Researcher: The target is a bacterial toxin, with this sequence: MSRADFTVVLSELAALDLADILQYTLEQWGERQMNLYAAKLNRGVRQLAANPQLGKPREDWFPGCRCFPVEHHLALYAVVEHEVRIARFFHERVDVPRHLP

The starting nanobody, numbered sequentially along its chain, is: QVQLQESGGGLVQAGGSLRLSCAASGNISSLNLMGWYRQAPGKEREFVAAITRSGVTIYADSVKGRFTISRDNAKNTVYLQMNSLKPEDTAVYYCASLDQFYWGQGTQVTVSS

Here is the predicted structure of the unmutated complex.
């Protein structure tokens, strides 16, 4: 019996991060590459929805934090009830603590 | 689960306008990034526009200046105002919840010469 996937929920900041990523990709590489990257991000987040424990615990960043690499970005999230609550998408080269409140 | 219901598609002459609507229901607490994609026959699905709950917008280059995405958070509805339509805009248009990675059934837009 397969488990039902977790519901993915983006914070407003994560939604803004995602919009910035897509806008940057569009500006630098055009519509085709932006569409391809969006599809890859979607597949990575679906993997996380199916297996929320895939991300590495990072309690040092904030309580309950897990991080999961999706392409060239990191999804920072926590699991609450039956939800994967994505707090942020950062570029993989970002020094995360410097960009957290 | 979220449910997305598109409407407003149809047949229109080139240069005309259409307004698409996408009403969301069900689990709507997480509808932070909503948008539209489209797929023409024989082509890959492509991004059209997206809008955050706070009103930040992004548009594909092919529709900038002609299409406007907007939303009414009280009604949980996202709109796509399509002006100056071209035959190249002919496609099935899909509403999407990008933060739930979920797609509607699509609505056909056909732009005739």
């Amino acid at each position: 019996m397969s488990r039902a996937d977790f519901t993915v929920v983006l914070s407003e900041l994560a939604a803004l991060d995602l919009a910035d990523i897509l806008q940057y990709t569009l500006e630098q590489w055009g519509e085709r590459q932006m569409n391809l990257y969006a599809a890859k991000l979607n597949r990575g987040v679906r993997q996380l929805a199916a297996n929320p424990q895939l991300g590495k615990p990072r309690e040092d960043w904030f309580p309950g934090c897990r991080c999961f690499p999706v392409e060239h970005h990191l999804a920072l999230y926590a699991v609450v009830e039956h939800e994967v609550r994505i707090a942020r998408f950062f570029h993989e080269r970002v020094d995360v603590p410097r960009h957290l409140p | 689960q979220v449910q997305l219901q598109e409407s407003g598609g149809g047949l229109v002459q080139a240069g005309g306008s259409l307004r698409l609507s996408c009403a969301a229901s069900g689990n709507i607490s997480s509808l932070n990034l909503m948008g539209w994609y489209r797929q023409a026959p024989g082509k890959e699905r492509e991004f059209v526009a997206a809008i955050t709950r706070s009103g930040v917008t992004i548009y594909a280059d092919s529709v900038k200046g002609r299409f406007t995405i907007s939303r009414d958070n009280a009604k949980n509805t996202v709109y796509l105002q399509m002006n100056s339509l071209k035959p190249e805009d002919t496609a099935v248009y899909y509403c999407a919840s990008l933060d739930q990675f979920y797609w509607g059934q699509g609505t056909q837009v056909t732009v005739s010469s």

Modeller: All the structures and outcomes here are computed predictions, not measurements.

Researcher: Is the nanobody's I58T mutant predicted to bind more tightly than the starting design?

Modeller: No, predicted binding is weaker. Neither version of this CDR2 position gives a reliable placement on the toxin, so contacts cannot explain it.

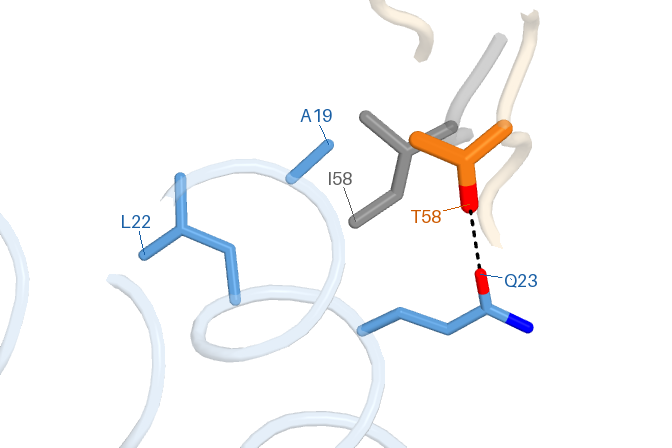
I58T near target A19, L22 and Q23, with the old side chain gray, the new one orange and target residues blue. Each close-up shows one of several predicted models, with close polar atoms joined by dashes; the description keeps to bonds found in a majority of the models.

Researcher: Is N32Y, in CDR1, likely to reinforce the interaction?

Modeller: No, it likely undermines it. The binding position is uncertain with either asparagine or the bulkier tyrosine.

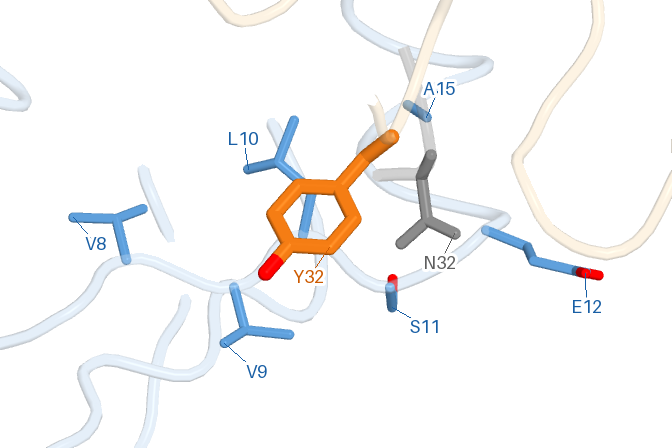
N32Y with target V8 through E12 and A15.

Researcher: Should S54Y with Y59W bind worse than the start?

Modeller: Yes, worse in the prediction. Both enlarge CDR2 side chains, but no dependable complex emerges to interpret. The start remains the working design.

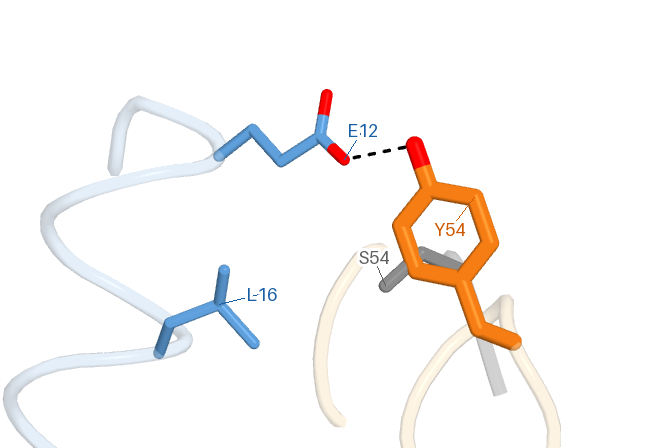
S54Y with target E12 and L16.

Researcher: Would N27Y, V56R and F101W together change binding?

Modeller: Yes, predicted binding is far stronger, and this becomes the working design. A defined complex appears. W101 in CDR3 lies against target V8, L10, L18, N42 and V45 and hydrogen-bonds to N42; its large ring suits that mostly nonpolar patch. R56 in CDR2 rests on target A19 and forms a salt bridge with D20. Y27 in CDR1 makes no consistent contact. Since they arrive together, none earns sole credit.

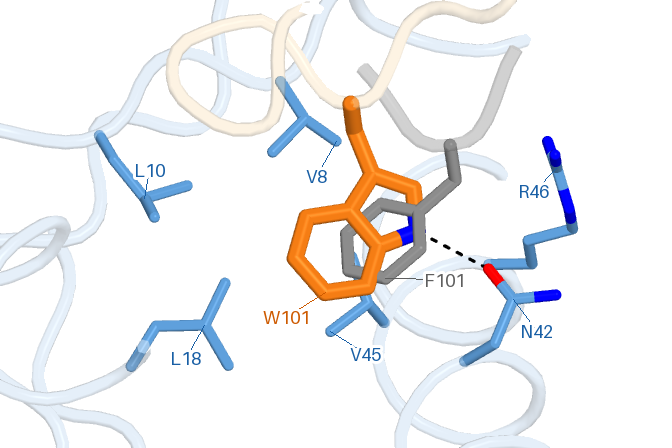
F101W with target V8, L10, L18, N42, V45 and R46.

Researcher: Would Y59W alone be expected to raise or lower binding?

Modeller: Lower it, most likely. Either ring only grazes target L26. Elsewhere, binder L33 and L98 lose nonpolar contacts while N32, R56 and D99 gain contacts, so the cause may be indirect.

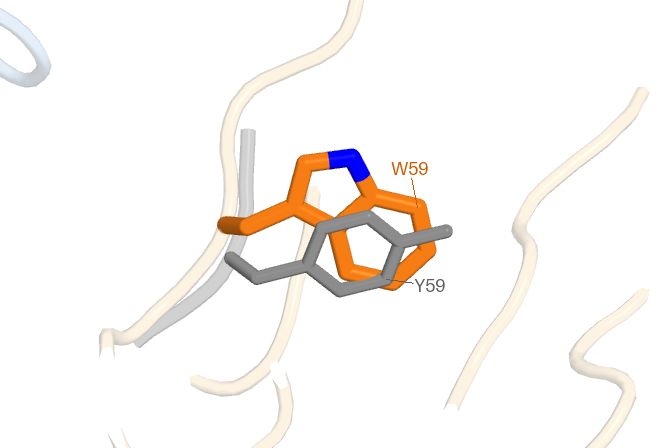
Y59W, with no target residue close enough to draw.

Researcher: Does N32Y with T52Y tighten predicted binding?

Modeller: No, it is predicted to be far weaker. Binder N32 sits against target E12 and T52 against L16, and with the tyrosines the complex becomes uncertain. One or both rings may be too bulky.

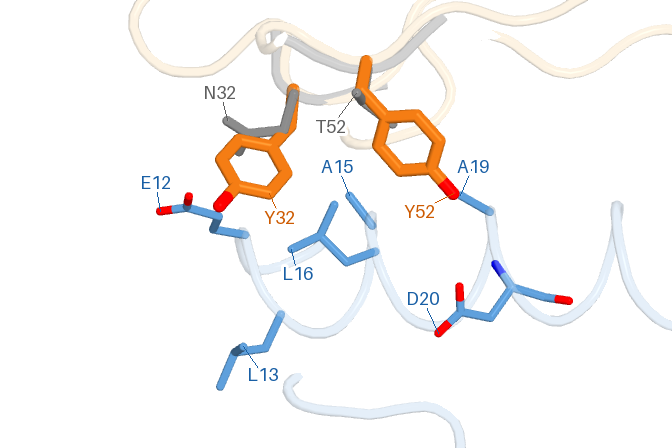
T52Y and N32Y laid onto the earlier pose, near target E12, A15 and L16.

Researcher: Are R56T, Q100P and W101F likely to reinforce the interaction?

Modeller: No, they likely undermine it severely, leaving no reliable placement. They remove the arginine that pairs with target D20, shrink the ring at 101 and put a rigid proline where glutamine brushes target V8. Any could contribute.

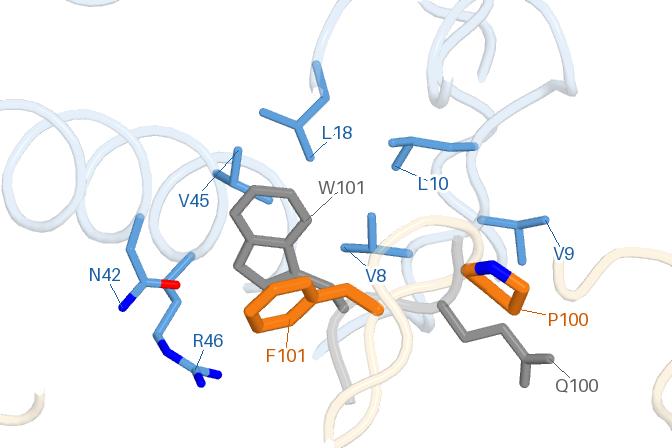
W101F and Q100P laid onto the earlier pose, near target V8, V9, L10 and N42.

Researcher: Should Q100R with W101F bind worse than the working design?

Modeller: Yes, far worse by prediction. R100 reaches target V9, but F101 retains only N42 and V45, losing V8, L10, L18 and the hydrogen bond. Phenylalanine is smaller and lacks tryptophan's NH donor, a plausible cause, though R100 and shifts elsewhere may contribute.

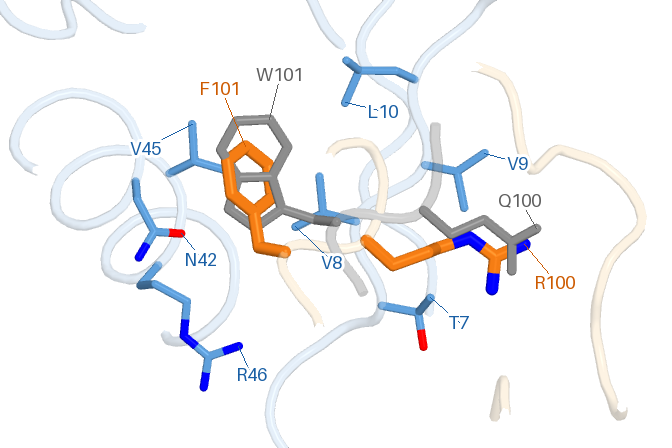
W101F and Q100R with target V8, V9, L10, N42 and V45.

Researcher: Would L98I, in CDR3, make any difference?

Modeller: Yes, it is expected to bind more weakly. Leucine nestles against target L18, whereas isoleucine only skims it, perhaps because it branches nearer the backbone. Binder S30 gains a hydrogen bond to the target's L10 backbone, apparently without compensating.

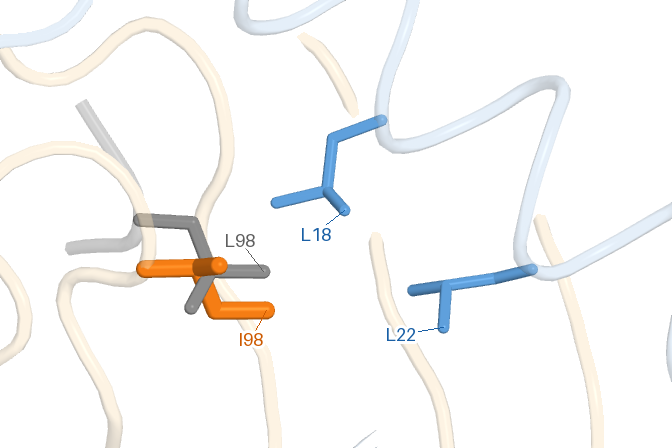
L98I with target L18 and L22.

Researcher: Would L33I with I58Q raise or lower expected binding?

Modeller: Lower it sharply, most likely. Binder L33 covers target A15, L18 and A19, while I58 meets A19 and Q23. Reshaping one and making the other polar may spoil the fit along this helix; the mutant has no trustworthy placement.

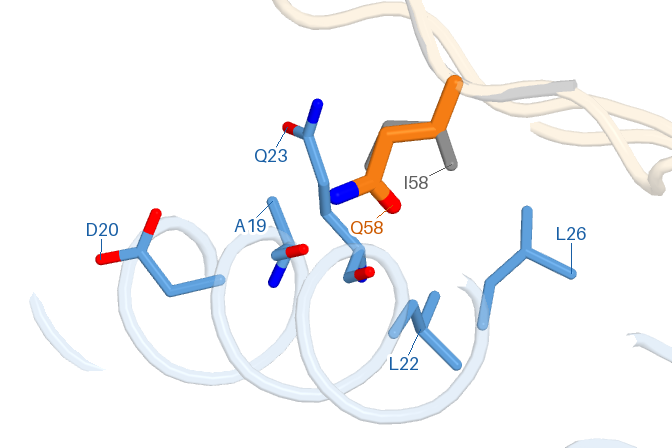
I58Q laid onto the earlier pose, near target A19, L22 and Q23.

Researcher: Is the D99Y mutant predicted to bind more tightly?

Modeller: Yes, the prediction is tighter binding, making it the working design. D99 in CDR3 shares a backbone-to-backbone hydrogen bond with target L10; Y99 instead presses against target L18, L41 and N42. A ring probably suits those leucines better than a charge. Binder Y27 also gains a hydrogen bond to target E83, and N32 one to the L10 backbone, although L33 loses target A15 and A19.

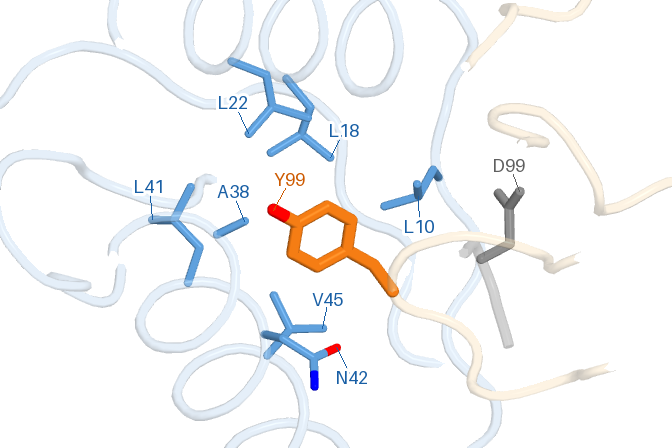
D99Y, with the old binder laid onto the new pose, near target L18, L41 and N42.

Researcher: Are N32K, R53P and Y59W likely to strengthen the interaction?

Modeller: No, they likely weaken it greatly, and the placement becomes unreliable. Lysine replaces the asparagine bonded to the target's L10 backbone, and proline may distort CDR2. Binder R53 and Y59 only brush target E12 and L26 beforehand. The effects cannot be separated.

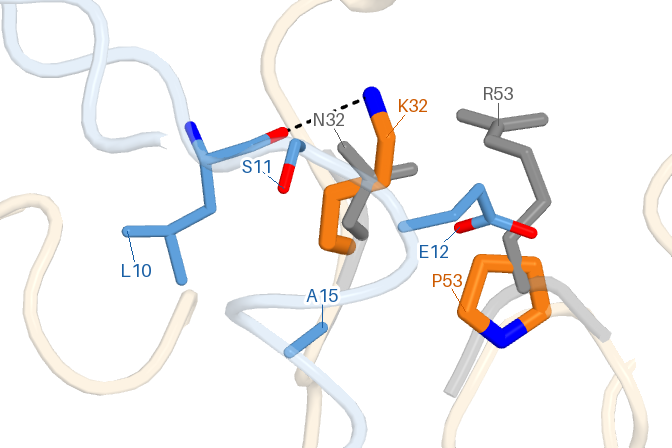
N32K and R53P with target L10, S11, E12 and A15.

Researcher: Should Y27N with R56T bind worse?

Modeller: Yes, far worse in the model. Y27's hydrogen bond to target E83 goes, as do R56's salt bridge to D20 and its contact with L16 and A19. Neither shorter replacement engages the toxin consistently, and binder S54 loses its hydrogen bonds to target E12.

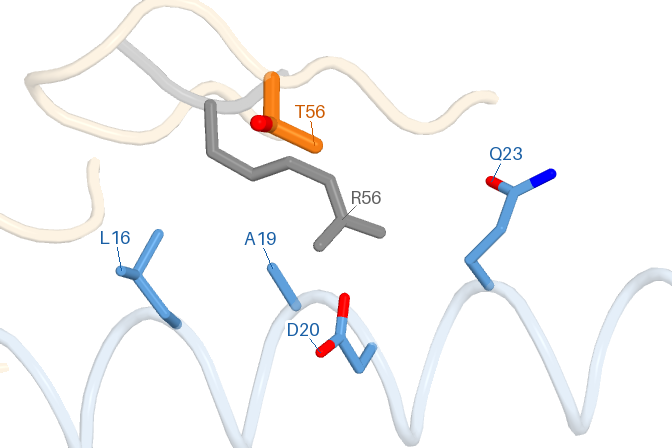
R56T with target L16, A19, D20 and Q23.

Researcher: Would R56S alone change binding?

Modeller: Yes, predicted binding is far weaker, with no dependable complex. This isolates position 56. Serine has neither the length to lie along target L16 and A19 nor the charge to pair with D20, suggesting arginine is an anchor.

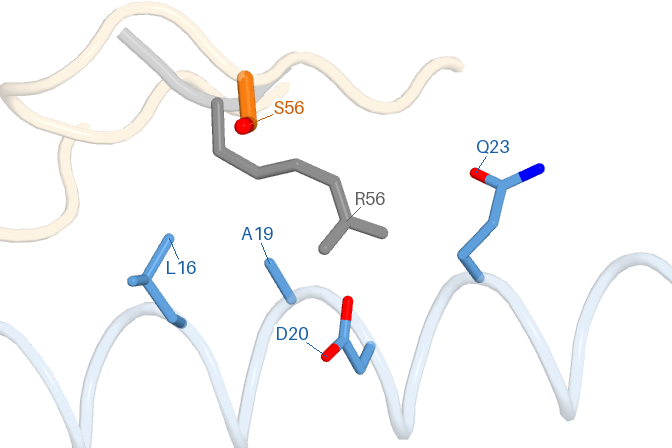
R56S with target L16, A19, D20 and Q23.

Researcher: Would Y59D with Q100S be expected to raise or lower binding?

Modeller: Raise it, most likely, and both join the working design. Local contacts do not explain why: position 59 still grazes target L26, and serine gives up glutamine's hydrogen bond to the target's V8 backbone. Elsewhere, binder N32 settles against target S11 and E12, L33 meets L10, and binder E46 no longer crowds the like-charged target E31, though S54's bonds to E12 disappear. The benefit may be indirect.

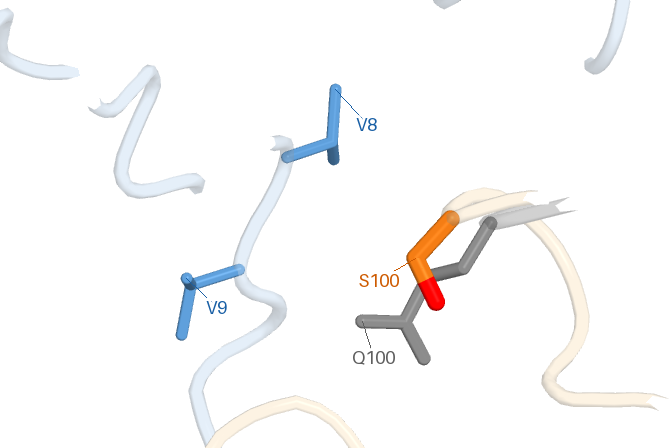
Q100S with target V8 and V9.

Researcher: Does N32D give tighter predicted binding?

Modeller: No, predicted binding is far weaker and the placement uncertain. Asparagine hydrogen-bonds to the target's L10 backbone beside S11 and E12. Aspartate lacks the amide donor and may repel E12. Mutants carrying tyrosine or lysine here also fare poorly, so the compact amide itself probably matters.

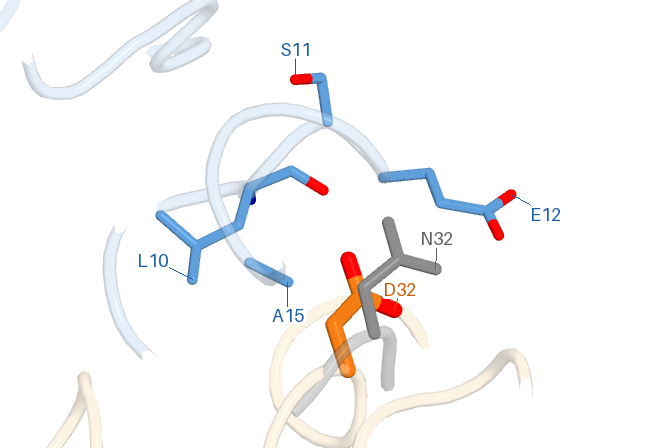
N32D with target L10, S11, E12 and A15.

Researcher: Are L33V, S54V and R56P likely to reinforce the interaction?

Modeller: No, they likely undermine it badly, and no reliable complex remains. Valine shortens binder L33, which touches target L10 and L18, while S54 only skims L16 beforehand. Proline cannot form the D20 salt bridge, which might be damaging enough alone.

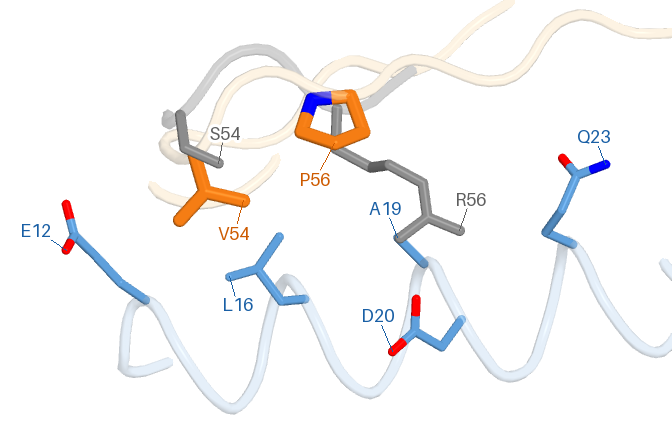
R56P and S54V laid onto the earlier pose, near target L16, A19 and D20.

Researcher: Which design comes out best overall?

Modeller: The one carrying N27Y, V56R, Y59D, D99Y, Q100S and F101W. It is predicted to bind far better than the start, with a confidently modelled interface. Its sequence is: QVQLQESGGGLVQAGGSLRLSCAASGYISSLNLMGWYRQAPGKEREFVAAITRSGRTIDADSVKGRFTISRDNAKNTVYLQMNSLKPEDTAVYYCASLYSWYWGQGTQVTVSS

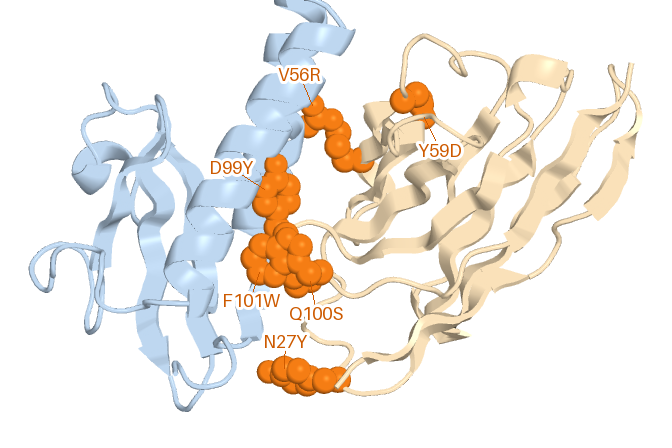
The final complex, with the target pale blue, the binder pale orange and side chains differing from the start as orange spheres.

Researcher: What does this target want from a binder?

Modeller: The predictions favor large aromatics in CDR3. Binder Y99 covers target L10, L18, L41, N42 and V45 and hydrogen-bonds to the A38 backbone. Beside it, W101 spans target V8, N42, V45, R46 and A49 and hydrogen-bonds to N42. They also favor a long, positive side chain at 56 for target D20 and a small amide at 32 for the L10 backbone.

Around these, binder L33, T52 and I58 supply nonpolar contact along the target helix from A15 to L22, and Y27 bonds to target E83, though none is tested alone in a defined complex. Leucine is preferred to isoleucine at 98.

The changes to avoid, by these predictions, are shortening R56, adding charge or bulk at 32, placing tryptophan at 59 and, less certainly, shrinking W101.